Student: The target is an archaeal antibiotic biosynthesis monooxygenase: MTITLIATMSIREGMMEDAKKALKEGVPKVLANEPGLLEYSPHTVGGKGNENLIIFYEIYKDQEAQKIHGENQRKFDFMHTFGRYVDRNVPVDFKFCSKIL

The starting nanobody, numbered sequentially, is: QVQLQESGGGLVQAGGSLRLSCAASGRTFSYMYLGWFRQAPGKEREFVAAVETIFDYTYNADSVKGRFTISRDNAKNTVSLQMNSLKPEDTAVYYCAAGTSSGFSSDDYDYWGQGTQVTVSS

Predicted complex (target, then binder):
């Protein structure tokens, strides 16, 4: 059974374009190295007040794929670079989801 | 489901140190807040410290900043609380907790351990 995660994080004021650049470079490398990571896509969020938000939409093949991804986060240089742009004063939110259909 | 078991509590003199440990089992230990709370007799359970598992950012209650350090070992699926310069007011039952929301309130945590007693004598 697949595992769906929506993670919401806030980018530091003025850092969104740098954050996007880091994601554009790093996300394809993560996907290429993790065949069990079926979806790994960051999104900006529309609407007033959401200018600094990024939502990751993530689908794992199974629990083993999720474990592998968690272990790999420390290995991918882009996570250290991208993390510099994240506003730690706004805690990351995690929602594990189940498909209705 | 996450199952949590604390260890390392005990009796210590003021100024001393203890290290609490929390073993997690069950589902994958990713994308969570892992935290420590404490409850003294007659008081509400209060936040002590937390770590989030993406960036390893840590958060401490003001009352323990500079004295307590939360850390985790992803390979062993454990989270630890190093408690230095202990004071009698640190006496409490300490609880390990896990949740997926940002975590300074006990309401933000879905999974709880049984607790371990820390007693600091003057």
């Amino acid at each position: 059974m697949t595992i769906t995660l929506i993670a919401t994080m806030s980018i530091r004021e003025g850092m969104m374009e740098d954050a996007k650049k880091a994601l554009k470079e790093g996300v394809p490398k993560v996907l290429a190295n993790e065949p069990g990571l079926l979806e790994y896509s960051p999104h900006t969020v529309g609407g007033k007040g959401n200018e600094n938000l990024i939502i990751f939409y993530e689908i794992y093949k199974d629990q083993e794929a999720q474990k592998i991804h968690g272990e790999n986060q420390r290995k991918f240089d882009f996570m250290h670079t991208f993390g510099r742009y994240v506003d730690r004063n706004v805690p990351v939110d995690f929602k594990f989801c189940s498909k209705i259909l | 489901q996450v199952q949590l078991q604390e260890s390392g509590g005990g009796l210590v003199q003021a100024g001393g140190s203890l290290r609490l440990s929390c073993a997690a089992s069950g589902r994958t230990f990713s994308y969570m807040y892992l935290g420590w709370f404490r409850q003294a007799p007659g008081k509400e359970r209060e936040f002590v410290a937390a770590v989030e598992t993406i960036f390893d950012y840590t958060y401490n209650a003001d009352s323990v900043k500079g004295r307590f350090t939360i850390s985790r070992d992803n390979a062993k699926n454990t989270v630890s609380l190093q408690m230095n310069s202990l004071k009698p007011e640190d006496t409490a039952v300490y609880y390990c907790a896990a949740g997926t929301s940002s975590g300074f309130s006990s309401d933000d945590y879905d999974y709880w351990g049984q607790g371990t007693q820390v007693t600091v004598s003057s």

All structures and effects of sequence changes discussed here are computed predictions, not measurements.

In the binder's CDR3, Ser101 grazes target Asp93, and Ser102 grazes target Pro91 and Val92. How would predicted affinity compare with p.Ser101His/p.Ser102Met?

Tutor: It is roughly unchanged, so the starting design remains the parent. Met102 rests against target Pro91 and His101 only brushes Asp93, apparently adding little.

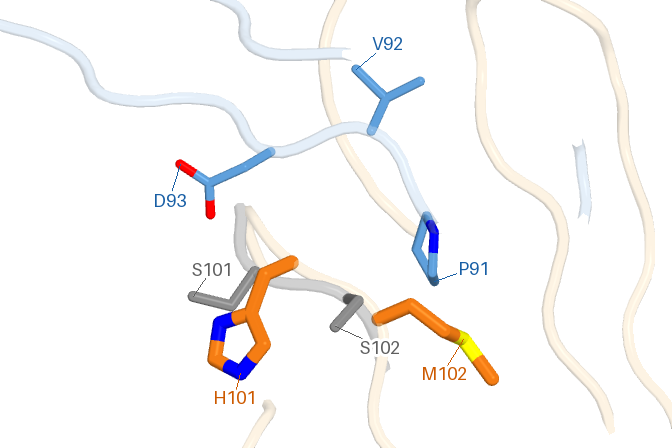
The p.Ser101His/p.Ser102Met changes near target Pro91, Val92 and Asp93, with old side chains gray, new ones orange and target residues blue. Dashes in these pictures mark polar contacts in a single prediction; a bond that most other predictions lack is treated as absent in the text.

Student: Binder Thr28 skims target Lys67, while Tyr57 lies against target Arg88 and hydrogen-bonds to the Gly83 backbone. True or false: p.Thr28Leu/p.Tyr57Trp is predicted to bind less tightly.

Tutor: False; predicted binding is tighter, and this becomes the parent. Trp57 covers target Val86 and Arg88, while Leu28 makes no lasting contact. The broader ring may outweigh the hydrogen bonds lost at binder positions 57 and 31.

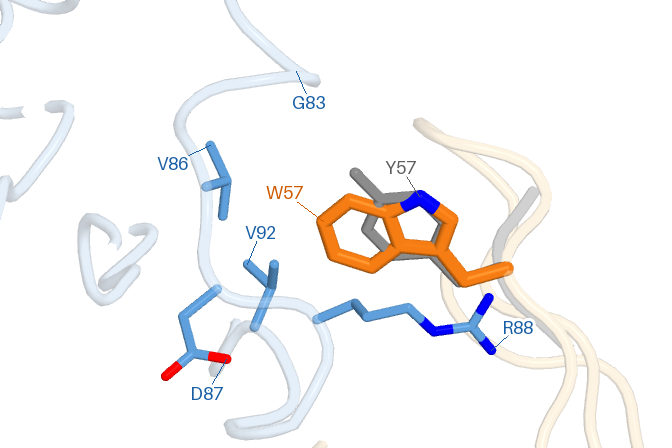
The p.Tyr57Trp change beside target Gly83, Val86 and Arg88.

Student: Binder Phe29 and Ser30 lightly touch target Gln66, among others, and Phe104 leans on target Pro91. Does p.Phe29Leu/p.Ser30Thr/p.Phe104Tyr enhance predicted binding?

Tutor: No, it reduces it, and the parent stays. Leu29 and Tyr104 hold no stable contact, and Thr30 just reaches target Gly70. Losing the Pro91 contact, and binder Arg27's hydrogen bond to target Gln63, could explain it.

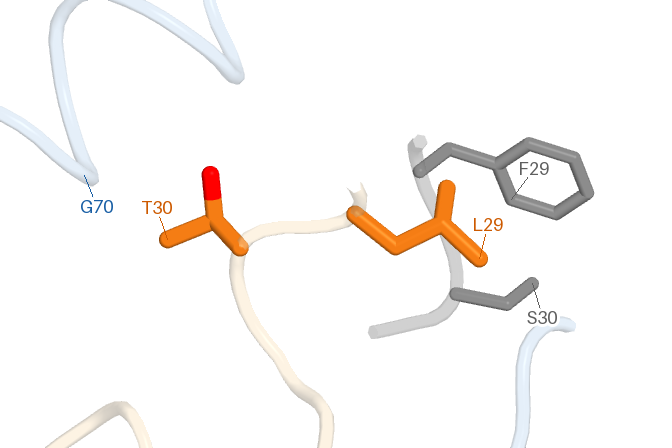
The p.Phe29Leu/p.Ser30Thr changes near target Gly70, with the old binder laid onto the new pose.

Student: Binder Met32 contacts target Phe94 and Phe96; Phe55 contacts target Met79, Phe82, Gly83 and Val92; Tyr59 hydrogen-bonds to the target's Arg88 backbone. What affinity is expected for p.Met32Leu/p.Phe55Tyr/p.Tyr59Phe?

Tutor: Much higher, making this the parent. The pose shifts: Tyr55 reaches target Ala7, Met79 and Phe94 and hydrogen-bonds to Glu58, while binder Trp57 gains target Met9 and Met79. Leu32 keeps target Phe94, and Phe59 meets Arg88 and Val92. Better seating of the CDR2 rings is a plausible cause, though no single change can be credited.

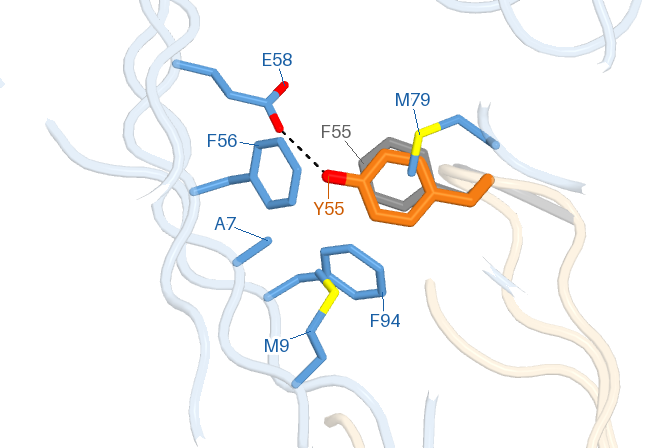
The p.Phe55Tyr change among target Ala7, Glu58, Met79 and Phe94, with the old binder laid onto the new pose.

Student: Binder Tyr31 now has no firm contact, and Glu52 touches target Phe94. True or false: p.Tyr31Leu/p.Glu52Asp weakens predicted binding.

Tutor: False; it strengthens it, and both changes are kept. Leu31 is equally uninvolved, and Asp52 still touches target Phe94. Binder Leu32 gains target Phe96, but the contacts explain little else.

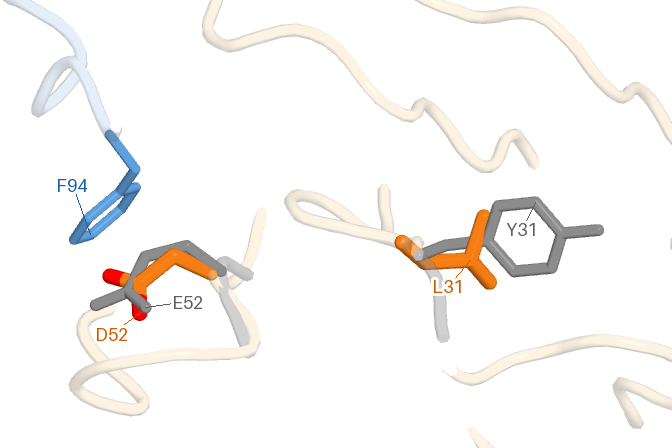
The p.Tyr31Leu/p.Glu52Asp changes, with target Phe94.

Student: Binder Leu34 doesn't engage the target, and Thr58's backbone hydrogen-bonds to target Arg88. Does p.Leu34Thr/p.Thr58Pro enhance modelled binding?

Tutor: No, it is about the same, so the parent stands. Thr34 makes no steady contact either, and Pro58 keeps the bond, presumably because it needs only a backbone carbonyl.

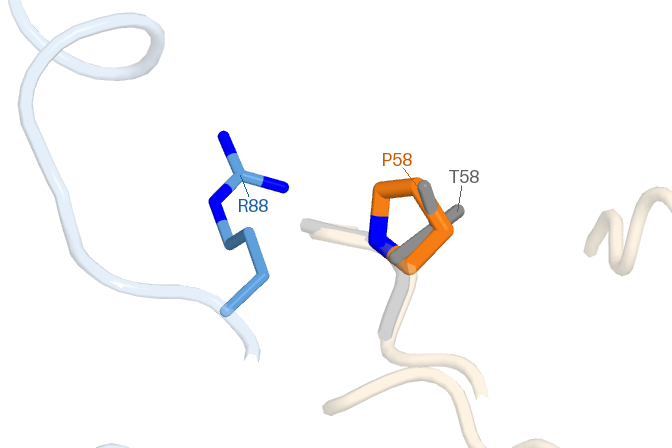
The p.Thr58Pro change beside target Arg88.

Student: Binder Leu32 sits against target Phe94 and Phe96, and Gly103 grazes target Pro91. How would p.Leu32Met/p.Gly103Met compare in predicted affinity?

Tutor: It is far lower, and neither change is kept. Met32 adds target Leu5 and Met103 presses on Pro91, yet binder residues 54, 55 and 57 each lose a contact. Added bulk may unseat CDR2.

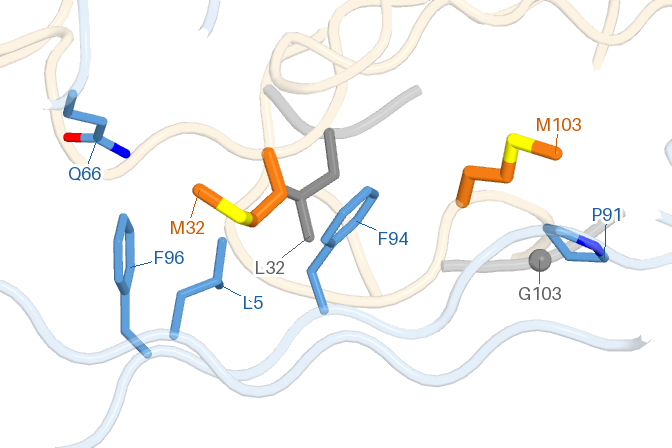
The p.Leu32Met/p.Gly103Met changes near target Leu5, Pro91, Phe94 and Phe96.

Student: Binder Tyr33 hydrogen-bonds to the target's Val92 backbone and touches Phe94. Tyr55 lies among target Ala7, Met9, Met79 and Phe94, bonding to Glu58. Ser102 bonds to the target backbone at Val92 and Phe94. True or false: p.Tyr33His/p.Tyr55Phe/p.Ser102Thr is expected to bind less tightly.

Tutor: True, far less tightly; the parent stays. His33 keeps its bond, but the pose shifts, Phe55 moves toward target Phe82, Gly83 and Val86, and Thr102 only rests on Pro91. Losing the hydrogen bonds from binder positions 55 and 102 probably contributes.

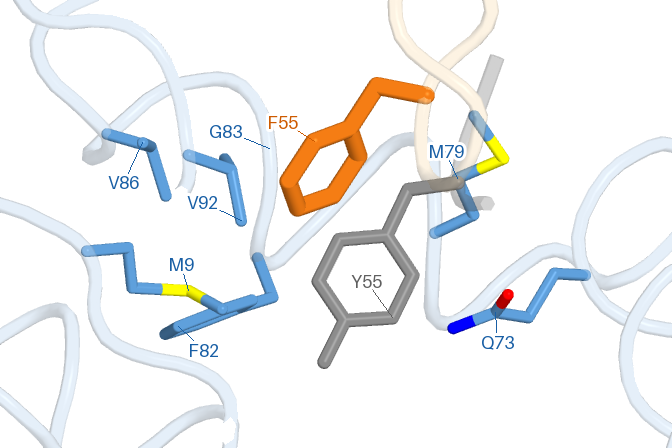
The p.Tyr55Phe change near target Met79, Phe82, Gly83 and Val86.

Student: Binder Tyr33 holds target Val92 and Phe94, and Phe59 covers target Arg88 and Val92. Does p.Tyr33Val/p.Phe59Asp enhance predicted binding?

Tutor: No, it falls sharply, and the mutant is dropped. No reliable pose emerges, so I can only infer that removing both rings costs too much contact, even with an acid offered to target Arg88.

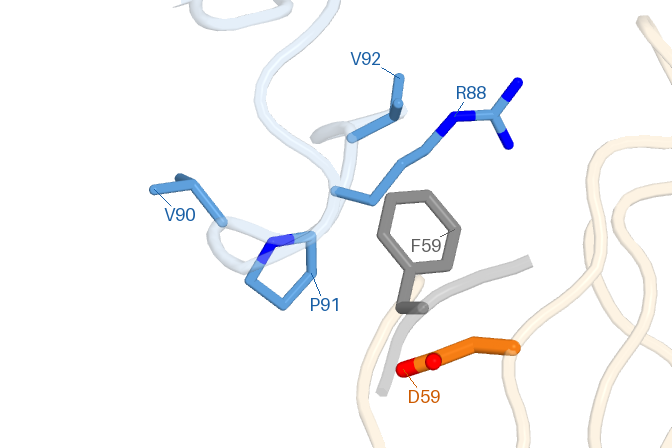
The p.Phe59Asp change, with target Arg88, Pro91 and Val92.

Student: Binder Asp52 touches target Phe94, and Gly103 skims target Pro91. What happens to predicted affinity with p.Asp52Val/p.Gly103Asn?

Tutor: It drops steeply, leaving the parent in place. Both new residues keep similar contacts, but binder Tyr55 loses target Ala7 and Met9, and Ile54 loses Phe96. Altered loop shapes may be responsible.

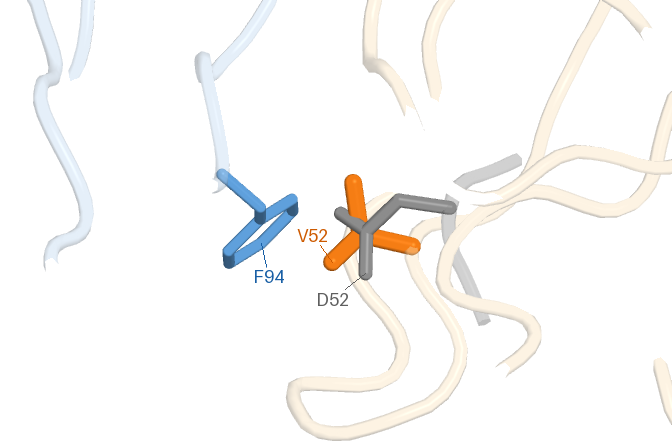
The p.Asp52Val change beside target Phe94.

Student: Binder Leu34 has no regular partner. Ile54 touches target Phe94 and Phe96, with a backbone bond to Gln73, and Phe59 covers target Arg88 and Val92. True or false: p.Leu34Met/p.Ile54Trp/p.Phe59Tyr loosens modelled binding.

Tutor: False; it tightens it, giving a new parent. Trp54 keeps both target phenylalanines, adds Leu5, Tyr60, Gln66, His69, Gly70 and Gln73, and bonds through its backbone to Arg74. Met34 has no partner, and Tyr59 stays on target Arg88. Filling the space between strands and helix likely helps most. Binder Tyr55 loses its bond to target Glu58, so that bond seems dispensable.

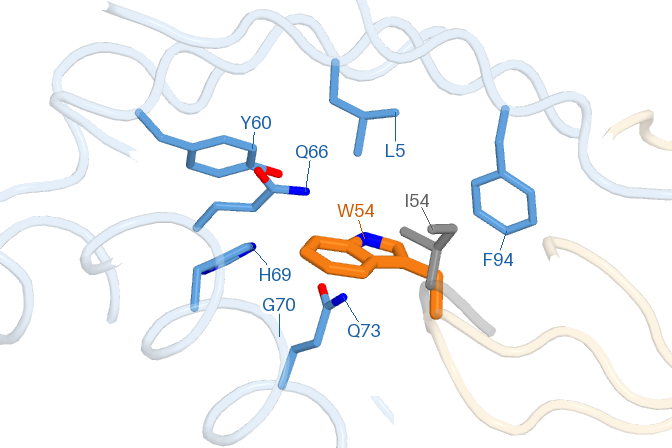
The p.Ile54Trp change among target Leu5, Tyr60, His69, Gln73 and Phe94.

Student: Binder Leu32 meets target Phe94 and Phe96, Tyr33 bonds to target Val92, and Gly103 brushes Pro91. Does p.Leu32Asn/p.Tyr33His/p.Gly103Leu enhance predicted binding?

Tutor: No, it greatly reduces it, so nothing carries forward. Asn32 bonds to the target's Phe94 backbone but gives up Phe96, His33 disengages, and Leu103 leans on Pro91. The new bond probably cannot replace the lost nonpolar contact.

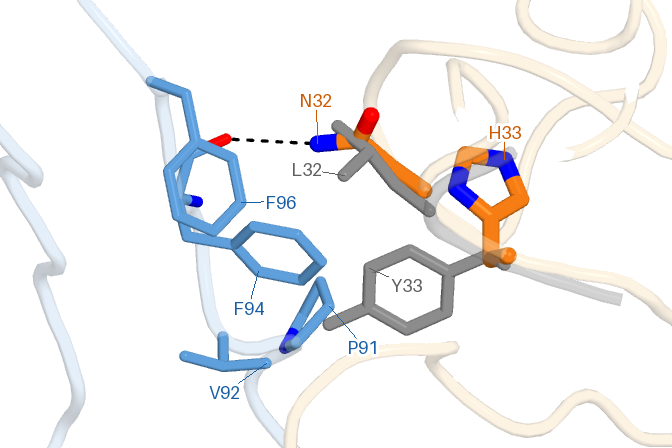
The p.Leu32Asn/p.Tyr33His changes near target Val92, Phe94 and Phe96.

Student: Binder Thr53's backbone bonds to target Arg74, Ser102 bonds to target Val92 and Phe94, and Gly103 is just within reach of Pro91. What affinity is predicted for p.Thr53Tyr/p.Ser102Tyr/p.Gly103Lys?

Tutor: Far lower than the parent's, which we keep. Tyr53 retains its bond, but Tyr102 trades both of serine's for contact with target Pro91, and Lys103 merely grazes Asp93. Methionine was tolerated at 102 before those bonds appeared; this pose seems to need serine's small hydroxyl side chain.

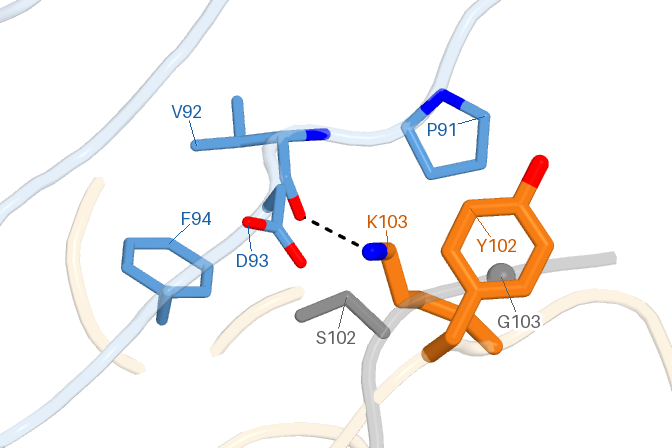
The p.Ser102Tyr/p.Gly103Lys changes along target Pro91 to Phe94.

Student: Binder Leu32 and Tyr33 both contact target Phe94, and Tyr59 lies on target Arg88. True or false: p.Leu32Gly/p.Tyr33Arg/p.Tyr59Ile lowers predicted affinity.

Tutor: True, by a wide margin, and it is set aside. The binder cannot be placed with confidence, perhaps because so much hydrophobic and aromatic surface goes at once.

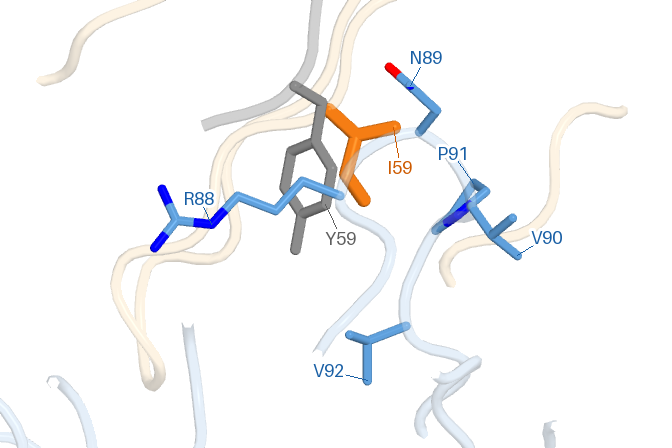
The p.Tyr59Ile change, with target Arg88 to Val92.

Student: Binder Tyr55 touches target Met9, Gln73, Met79 and Phe94, while Trp57 spans target Met9, Met79, Phe82, Gly83, Val86, Arg88 and Val92. Does p.Tyr55Ile/p.Trp57Gln improve computed binding?

Tutor: No, it is much weaker, and the parent holds. The pose is uncertain, but smaller side chains, one of them polar, would presumably cover this largely nonpolar patch poorly.

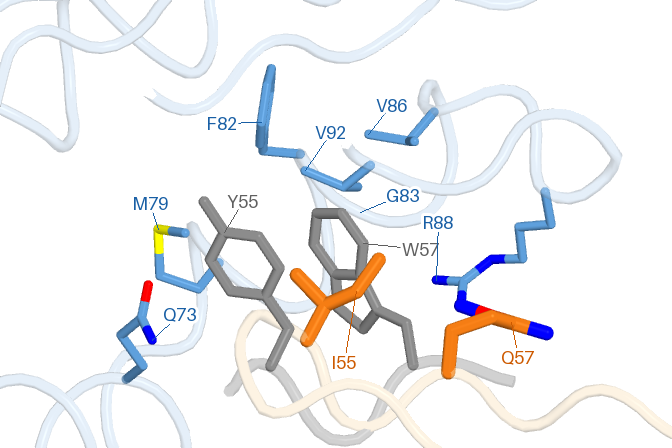
The p.Tyr55Ile/p.Trp57Gln changes, with target Met79, Phe82, Val86 and Val92.

Student: Binder Tyr33 engages target Val92 and Phe94, and Asp56 lies against target Arg74. How would p.Tyr33Arg/p.Asp56Ile fare in predicted affinity?

Tutor: It is far lower, with no dependable pose, and is discarded. Arginine may suit the nonpolar site badly, and isoleucine removes a negative charge beside target Arg74; either could matter.

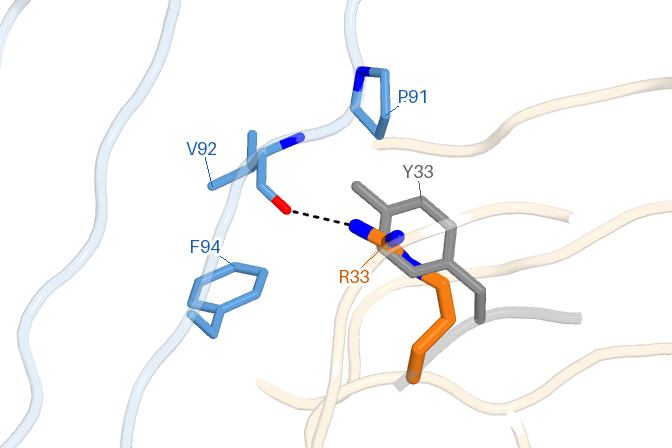
The p.Tyr33Arg change, with target Pro91, Val92 and Phe94.

Student: Binder Trp57 covers the patch around target Met79 and Val86, and Gly103 skims Pro91. True or false: p.Trp57Met/p.Gly103Leu is predicted to bind less tightly.

Tutor: True, much less, so the parent remains. No trustworthy pose is found. Methionine may lack the ring's breadth, but every mutant replacing Gly103 has also fared badly, so the cause is unresolved.

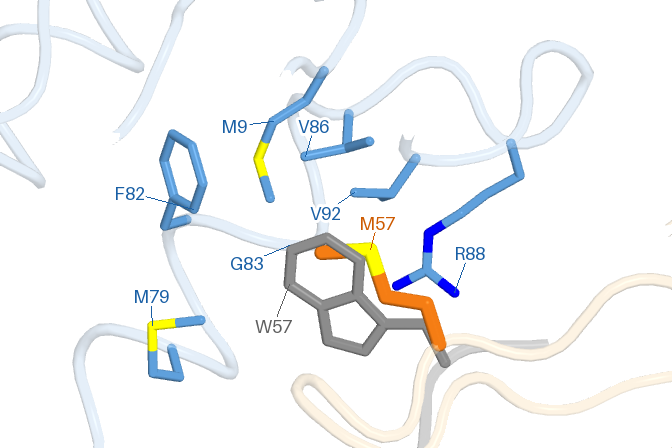
The p.Trp57Met change, with target Met9, Met79, Phe82 and Val86.

Student: Binder Tyr59 rests on target Arg88, and Phe104 on target Asn89, Val90 and Pro91. Does p.Tyr59Ile/p.Phe104Arg enhance predicted binding?

Tutor: No, it reduces it greatly, and we keep the parent. Ile59 moves to target Asn89 and Pro91, and Arg104 hydrogen-bonds to Asn89. Binder Thr58 loses its bond to target Arg88, and Ser102 its bond to Phe94, suggesting the rings help position their neighbours.

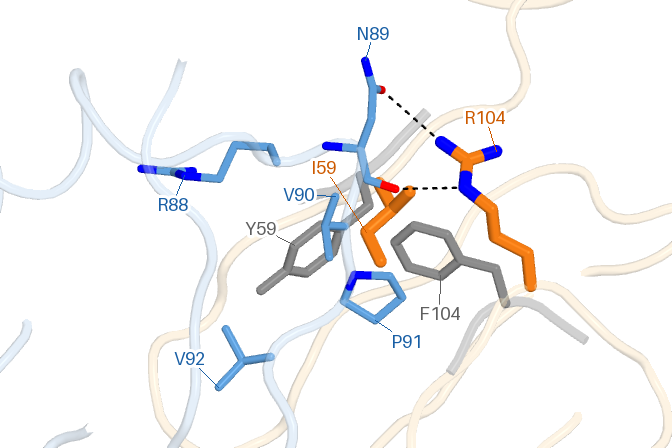
The p.Tyr59Ile/p.Phe104Arg changes along target Arg88 to Val92.

Student: Binder Tyr33 bonds to the target's Val92 backbone, and Phe104 covers target Asn89 to Pro91. How would p.Tyr33Phe/p.Phe104Met compare in expected affinity?

Tutor: It is lower, and the parent stays. Phe33 touches target Pro91 and Phe94 but lacks the hydroxyl for that bond, and Met104 loses target Val90. Staying hydrophobic may limit the damage.

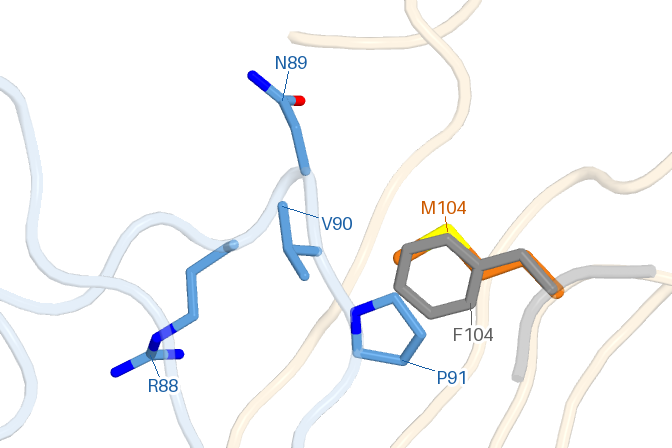
The p.Phe104Met change beside target Asn89, Val90 and Pro91.

Student: Which design is best overall?

Tutor: The current parent, with a confidently modelled interface and far better predicted binding than the start. It carries p.Thr28Leu/p.Tyr31Leu/p.Met32Leu/p.Leu34Met/p.Glu52Asp/p.Ile54Trp/p.Phe55Tyr/p.Tyr57Trp and reads: QVQLQESGGGLVQAGGSLRLSCAASGRLFSLLYMGWFRQAPGKEREFVAAVDTWYDWTYNADSVKGRFTISRDNAKNTVSLQMNSLKPEDTAVYYCAAGTSSGFSSDDYDYWGQGTQVTVSS

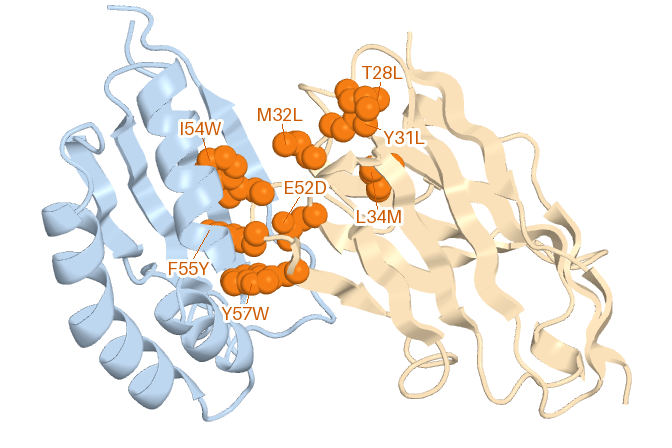
The final complex, with the target pale blue, the binder pale orange and side chains differing from the start as orange spheres.

Student: What does this target want from a binder?

Tutor: The changes always came in groups, so individual roles are inferred. The predictions favor large aromatics in CDR2: Trp54 between target Leu5, Phe94, Phe96 and the helix around His69, Tyr55 against target Met9 and Met79, and Trp57 across target Met79, Phe82 and Val86. Binder position 59 accepts tyrosine or phenylalanine against target Arg88, and Asp56 offers a complementary charge to target Arg74.

They also favor hydrophobic Leu32 on target Phe94 and Phe96, Phe104 on the target's Asn89 to Pro91 loop, and hydroxyls on binder Tyr33 and Ser102 for the target backbone at Val92 and Phe94. They argue against shrinking those rings, putting polar or charged groups in their place, or giving Gly103 a side chain. A new contact is seldom worth having if it displaces those already holding the pose.